Engineer: A helical glycine, with no side chain to cover its backbone, sits amid the binding site on this YgjP-like metallopeptidase domain-containing protein. The binder is a nanobody.

Target: MPALISKWEQKLDLKVPRWSIRRMKTKWGSCNRETRHIWINVELAKKHPDCLEYILVHEMTHYLERNHGERFTTLMDGFMPDWRSRRDQLNDAPLAEEDWEQRRA

Starting nanobody: EVQLVESGGGLVQAGGSLRLSCAASGSVPGIYVSGWYRQAPGKQRVVVASIFSNGDRNYSNSVKGRFTISRDNAKNTVYLQMNSLKPEDTAVYYCWLIDYNLGTYWGQGTQVTVSS

Here is the predicted structure of the unmutated complex.
Amino acid sequence: MPALISKWEQKLDLKVPRWSIRRMKTKWGSCNRETRHIWINVELAKKHPDCLEYILVHEMTHYLERNHGERFTTLMDGFMPDWRSRRDQLNDAPLAEEDWEQRRA
Amino acid sequence: EVQLVESGGGLVQAGGSLRLSCAASGSVPGIYVSGWYRQAPGKQRVVVASIFSNGDRNYSNSVKGRFTISRDNAKNTVYLQMNSLKPEDTAVYYCWLIDYNLGTYWGQGTQVTVSS
Repeated sequence: MPALISKWEQKLDLKVPRWSIRRMKTKWGSCNRETRHIWINVELAKKHPDCLEYILVHEMTHYLERNHGERFTTLMDGFMPDWRSRRDQLNDAPLAEEDWEQRRA
Repeated sequence: EVQLVESGGGLVQAGGSLRLSCAASGSVPGIYVSGWYRQAPGKQRVVVASIFSNGDRNYSNSVKGRFTISRDNAKNTVYLQMNSLKPEDTAVYYCWLIDYNLGTYWGQGTQVTVSS
């Protein structure tokens, strides 16, 4: 994670001051725009590394645009031209509430 | 108000070259990220190339090695050098620009036609 974050901080001219990895029920990641804290779902370790990279860039883009409108997609197109392919790969095996509610004993 | 003015399109034979330019015609706070889309007849628009504020560049697989995106920050202008053109490169090419205040601008498009 630190190397990947540093790579994209340099590429996007953004700083990620706080980040955490957590098991999350319904999201692959999230971004608190006020604290700039990025949360990454631990379940991304089960996916192709391109999916993790996509989620990181997606959440960093929320520093710039809150909503998933036209500006958000234009930013993503510029940042990561294949982002839709990576998103589709991730969505073929989505987080189900059952996956999160299956606790380890 | 800011307008993006595209130029450099036209008709060219396969194997030829064109250079597209996209100039902002107003005051912008500088280019944060910009790039080019293209849309062939009956197709959805696709990303061709993009350039970041730090100078890093991205290309679609279909144009890597043939196209080069660049910019002149002093003139708020983005360029697309297109070499080794193929008939499948025929499309309307749209430039876009996002400035440091997140203003988003689109060109009206310029036709590129590559004949076999």

How do they meet?

Analyst: The structures and every effect on binding come from computational prediction, not measurement. Numbering runs sequentially along each chain. That glycine is target G78, and the binder's V33, S50, F52, N58 and W96 gather around it. Binder Y32 lies against a hydrophobic patch nearby, while CDR3 reaches target R71.

Engineer: What's the verdict on S50->N with N54->H, both in CDR2?

Analyst: Unfavourable, with weaker predicted binding. S50 rests against target G78 and hydrogen-bonds to its backbone, while N54 only grazes target Q10 and K11. A larger residue at 50 may crowd the helix, but the candidate has no reliable modelled placement, and either mutation could be responsible.

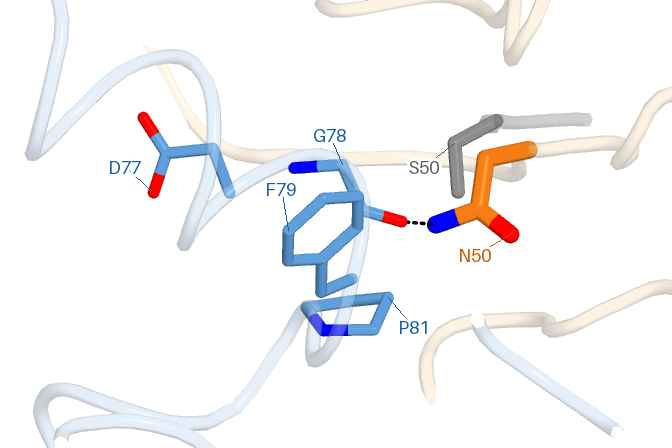
S50->N near target D77, G78, F79 and P81, with the old side chain gray, the new one orange and target residues blue. Throughout, dashed lines are the polar contacts of just the one model drawn; only those that persist from model to model count as bonds in the text.

Engineer: What do S53->A and N58->D in CDR2 do to binding?

Analyst: Nothing notable; predicted binding holds steady, so the start remains the running best. N58 hydrogen-bonds to the backbone of target G78 and F79, whereas D58 forms a salt bridge with target K11. Position 53 stays peripheral. Binder Y32, Y37 and S50 lose hydrogen bonds as F52, N54 and D56 gain packing, so the changes may cancel.

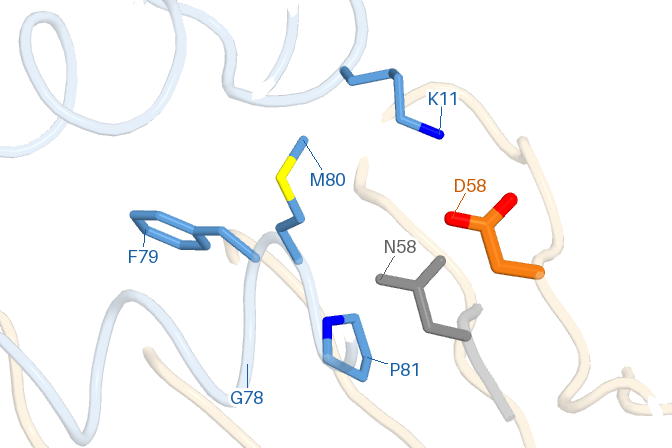
N58->D beside target K11, G78, F79 and P81.

Engineer: Describe the change in predicted affinity from L102->G in CDR3.

Analyst: Predicted affinity falls. L102 leans on target L64, and its backbone hydrogen-bonds to target R71. Glycine removes the hydrophobic side chain and may loosen the loop, though the resulting complex is too uncertain to confirm that.

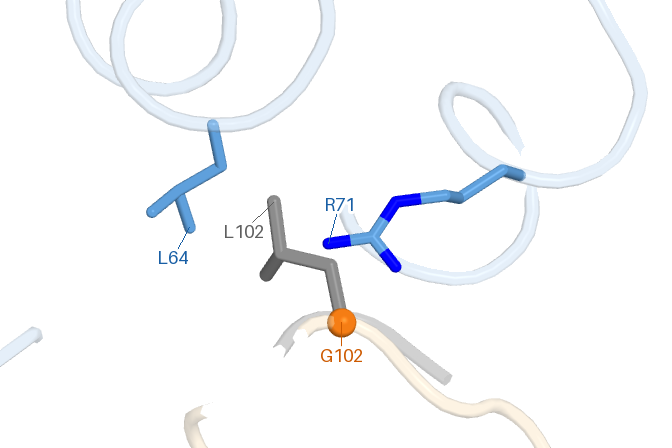
L102->G with target L64 and R71.

Engineer: Claim: the candidate with F52->W and W96->L binds better than the running best. Agree or disagree?

Analyst: Disagree; it is predicted to bind worse. F52 in CDR2 contacts target W8, K11, G78 and F79, and W96 in CDR3 covers target T74 and G78. No dependable arrangement emerges. Enlarging one ring could cause crowding and removing the other could leave a gap, but their effects can't be separated.

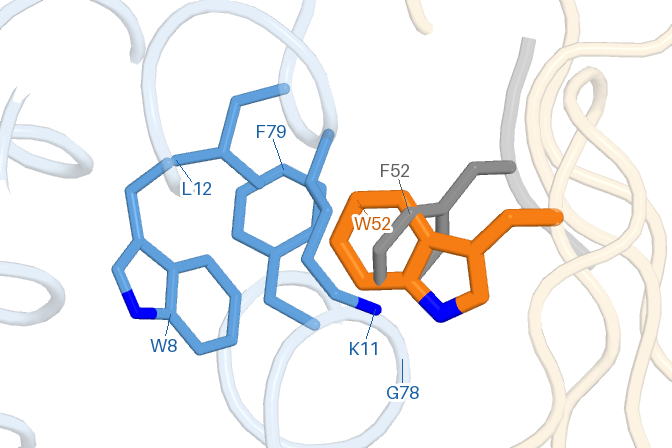
F52->W among target W8, K11, L12, G78 and F79.

Engineer: Does the candidate with N58->S and L102->G bind more tightly than the running best?

Analyst: No, less tightly in the prediction, and its position on the target is unclear. Serine may be too short for the hydrogen bonds N58 makes to the target backbone. However, L102->G is already unfavourable alone, so N58->S need not be at fault.

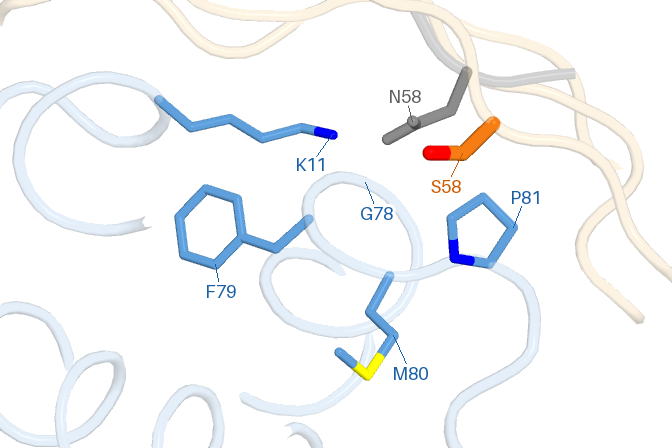
N58->S near target K11, G78, F79 and P81.

Engineer: What's the verdict on Y32->V in CDR1 with Y100->Q in CDR3?

Analyst: Unfavourable: computed binding weakens. Y32 nestles against target L12, L64, L75 and F79 and hydrogen-bonds to the L12 backbone, while Y100 just brushes target D13. Valine lacks tyrosine's reach and hydroxyl, a plausible cost, but the new contacts are unresolved and either mutation may matter.

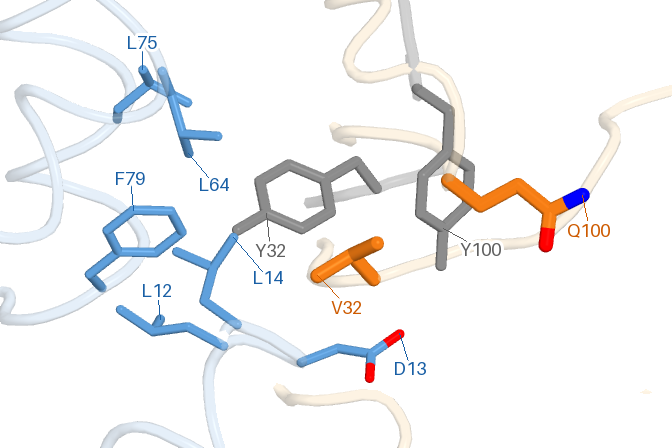
Y32->V and Y100->Q with target L12, D13, L64, L75 and F79.

Engineer: What does Y100->E alone do to binding?

Analyst: It weakens predicted binding and leaves no trustworthy complex. The faint contact between Y100 and target D13 hardly explains that. Glutamate might repel the aspartate, or the ring might support the loop's shape.

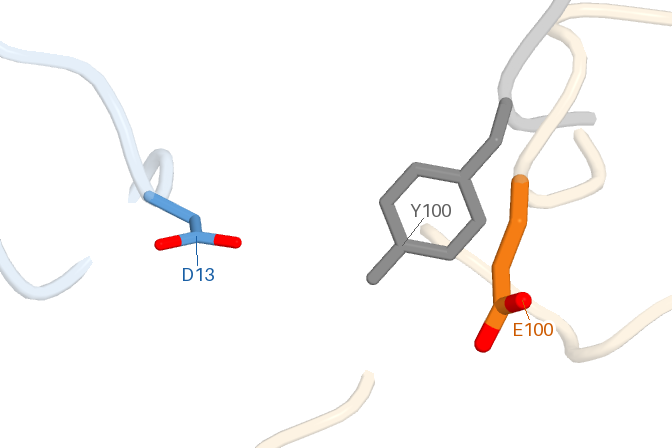
Y100->E beside target D13.

Engineer: Describe how predicted affinity responds to R57->I, N58->S and T104->D.

Analyst: Predicted affinity drops. R57 in CDR2 has no lasting target contact, N58 bonds to the backbone of target G78 and F79, and T104 in CDR3 hydrogen-bonds to target R71. Aspartate could in principle pair with that arginine, but no credible binding geometry appears, and no single mutation can be blamed.

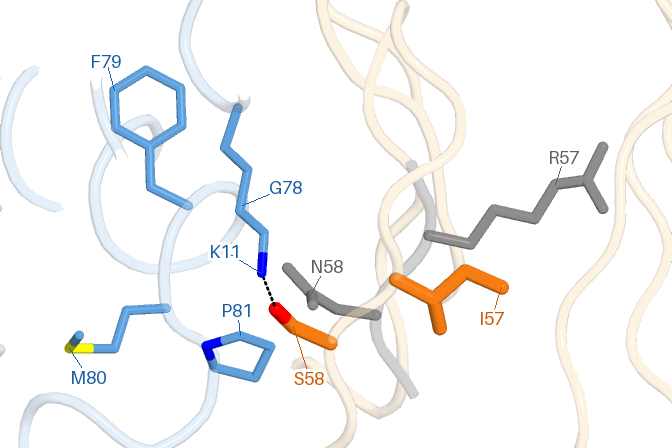
N58->S and R57->I with target K11, G78, F79 and P81.

Engineer: Claim: I98->V with T104->D makes a better binder than the running best. Agree or disagree?

Analyst: Disagree; it is expected to bind worse. I98 in CDR3 sits against target T74 and L75, and valine offers that helix one carbon fewer. T104->D recurs here, which makes it suspect, but it isn't isolated and the candidate can't be placed reliably.

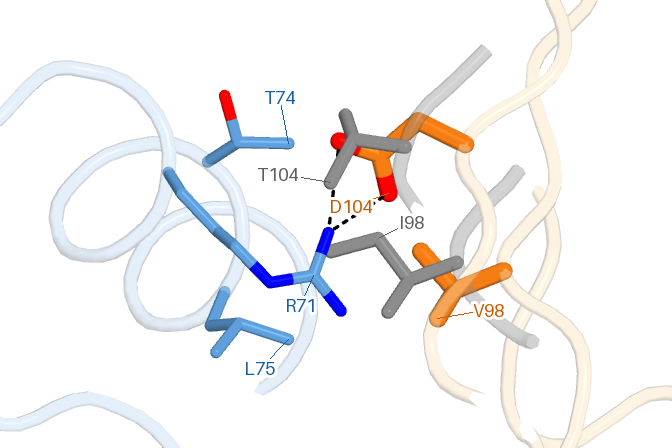
I98->V and T104->D with target R71, T74 and L75.

Engineer: Does the V33->I candidate bind more tightly than the running best?

Analyst: Yes, more tightly as modelled, and it becomes the running best. This CDR1 position still touches target G78 and F79, while binder F52 trades contact with target G78 for L12. The extra carbon probably fills the hydrophobic space more snugly.

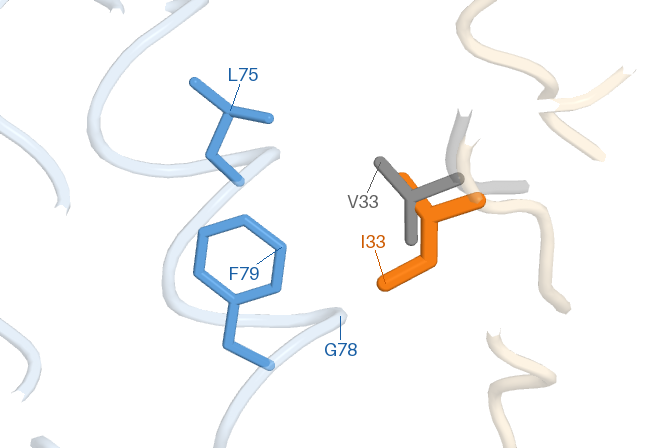
V33->I near target L75, G78 and F79.

Engineer: What's the verdict on adding D99->L and N101->S in CDR3?

Analyst: Favourable: predicted binding improves, and both carry forward. Neither position holds a steady contact with the target before or after, so the contacts don't explain the gain. An effect on loop shape is possible.

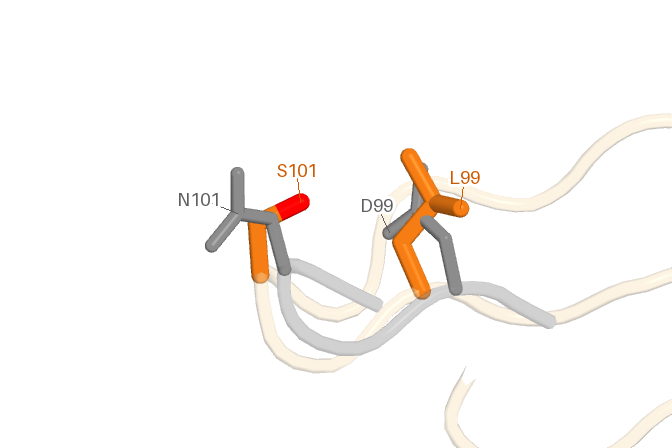
D99->L and N101->S, with no target residue close enough to draw.

Engineer: What do I31->K in CDR1 and F52->L in CDR2 do to binding?

Analyst: They strengthen predicted binding and join the running best. I31 has no stable partner, but K31 forms a salt bridge with target D13 and hydrogen-bonds to its backbone. The smaller L52 keeps target F79 while releasing K11 and L12.

Nearby, binder S53 gains a hydrogen bond to target D13, binder N54 gains one to the target Q10 backbone, and binder I33 reaches target L75. Binder Y32 lets go of target L12 and L64. Charge pairing plausibly helps, but the credit belongs to the mutations jointly.

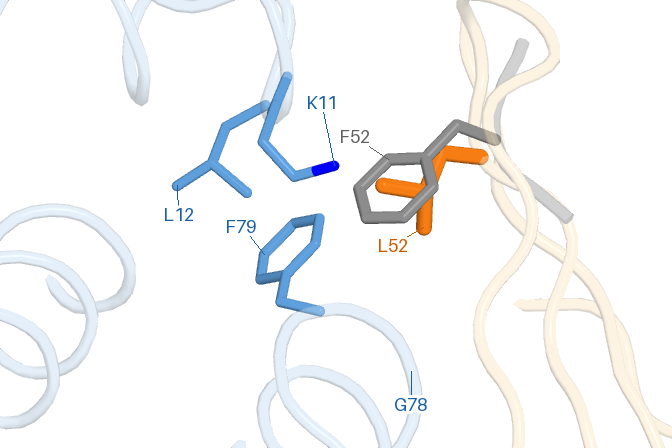
F52->L among target K11, L12, G78 and F79.

Engineer: Describe the change in predicted affinity with L52->D, Y59->F and Y100->R.

Analyst: Predicted affinity falls sharply. In the running best, Y100 now lies against target L14, L64 and F79, with hydrogen bonds to L12 and R71. R100 instead touches target L14 and forms a salt bridge with D13. D52 swaps packing on target F79 for a salt bridge with K11, and F59 in CDR2 loses a marginal contact with target P81.

The binder shifts, and its K31 loses its bonds to target D13. The new charge pairs apparently can't repay the lost contacts.

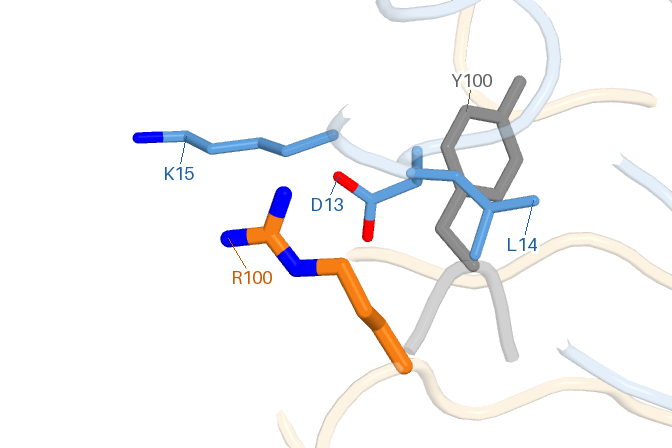
Y100->R near target D13, L14 and K15, with the old binder laid onto the new pose.

Engineer: Claim: the L102->M candidate beats the running best. Agree or disagree?

Analyst: Disagree; it is predicted to be about equal and isn't kept. By now L102 only skims target R71, and methionine does the same, so there seems to be little packing at stake.

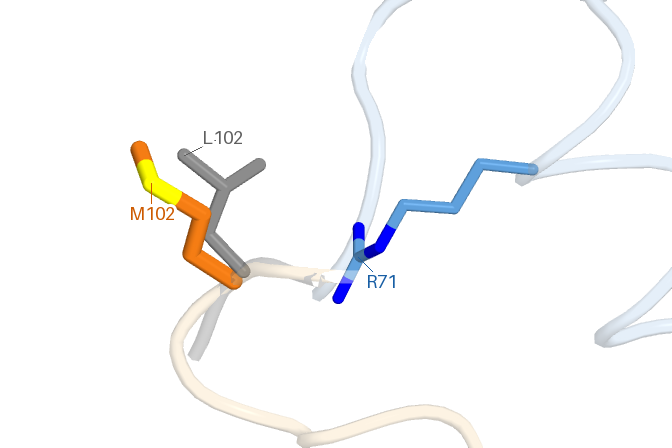
L102->M beside target R71.

Engineer: Does L102->P bind more tightly than the running best?

Analyst: No, about as tightly by prediction, so leucine stays. Proline also just grazes target R71. Binder W106 gains contact with target T74 while binder Y100 loses target F79. The loop appears to tolerate a stiffer backbone here.

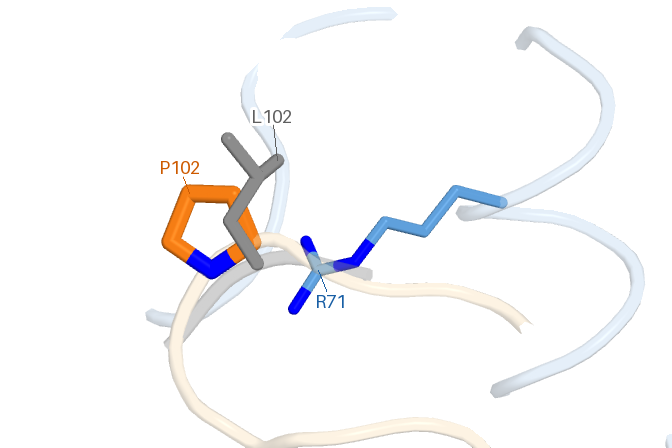
L102->P beside target R71.

Engineer: What's the verdict on I33->V, S50->R and S53->V together?

Analyst: Strongly unfavourable, with far weaker predicted binding and no convincing complex. I33->V reverses an earlier gain, shortening a side chain that touches target L75, G78 and F79. V53 cannot keep serine's hydrogen bond to target D13, and R50 puts a long charged chain where serine fits against target G78. Crowding seems likely, though each mutation's share is unknown.

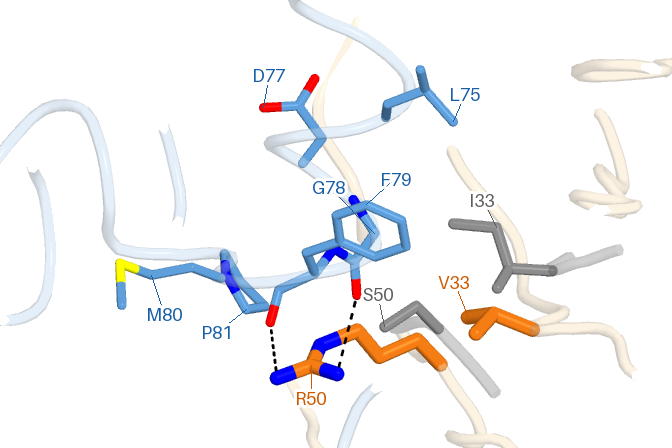
S50->R and I33->V with target L75, D77, G78, F79 and P81.

Engineer: What do D56->V, L102->G and T104->S do to binding?

Analyst: They strengthen modelled binding, and all are kept. In CDR2, V56 replaces a salt bridge to target K11 with packing, presumably along lysine's hydrocarbon stem. G102 makes a backbone hydrogen bond to target R71, while S104 gives up a faint contact there. Binder N54 gains a bond to the target K11 backbone, binder S53 loses its bond to target D13, and binder I98 leaves target R71.

L102->G is unfavourable in the starting design, where leucine contacts target L64. That contact is already gone here, which may make glycine affordable, although its own contribution isn't isolated.

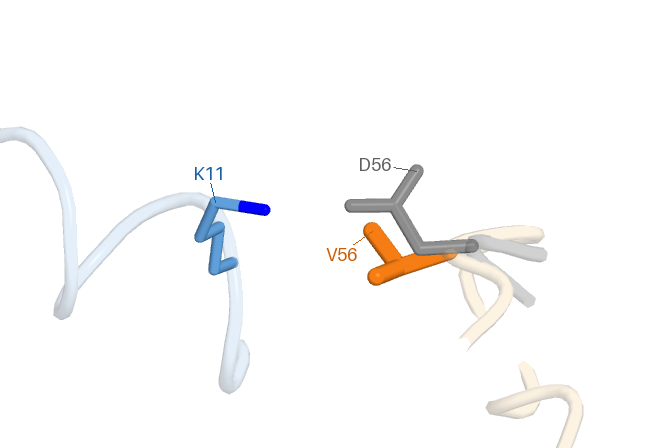
D56->V beside target K11.

Engineer: Which design is best overall?

Analyst: That candidate, carrying I31->K, V33->I, F52->L, D56->V, D99->L, N101->S, L102->G and T104->S. It is predicted to bind far better than the start, with a confidently modelled interface.

Final nanobody: EVQLVESGGGLVQAGGSLRLSCAASGSVPGKYISGWYRQAPGKQRVVVASILSNGVRNYSNSVKGRFTISRDNAKNTVYLQMNSLKPEDTAVYYCWLILYSGGSYWGQGTQVTVSS

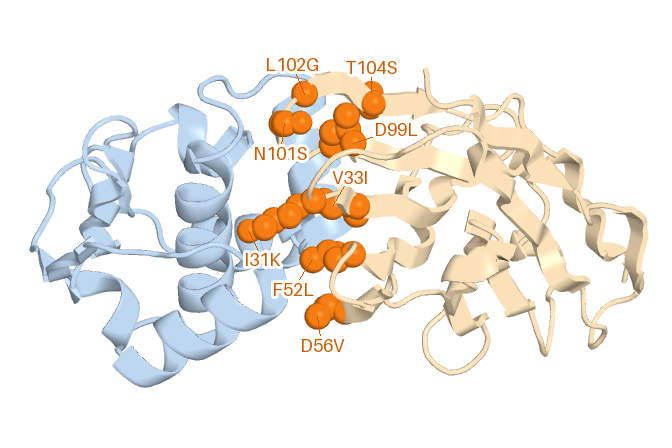
The whole final complex, with the target pale blue, the binder pale orange and side chains that differ from the start as orange spheres.

Engineer: What does this target want from a binder?

Analyst: The predictions favour hydrophobic cover over target T74, L75, G78 and F79, supplied by binder I33, L52, W96 and I98, with binder Y100 extending it to target L14 and L64. Of the gains, only isoleucine at 33 is shown alone.

Around that core, they favour compact polar side chains that bond to the target's backbone: binder S50 and N58 at G78, and binder N54 at Q10 and K11. The binder's K31 pairs with target D13, its V56 rests on target K11, and its CDR3 backbone engages target R71. Framework Y37 and R45 meet target D77 and E70.

They argue against larger residues at 50, charges at 52 or 100, aspartate at 104 and trimming 96 or 98, though most of that evidence comes from combined mutations. Position 102 depends on context: leucine is favoured over glycine while it touches target L64, and other residues appear acceptable once that contact is gone.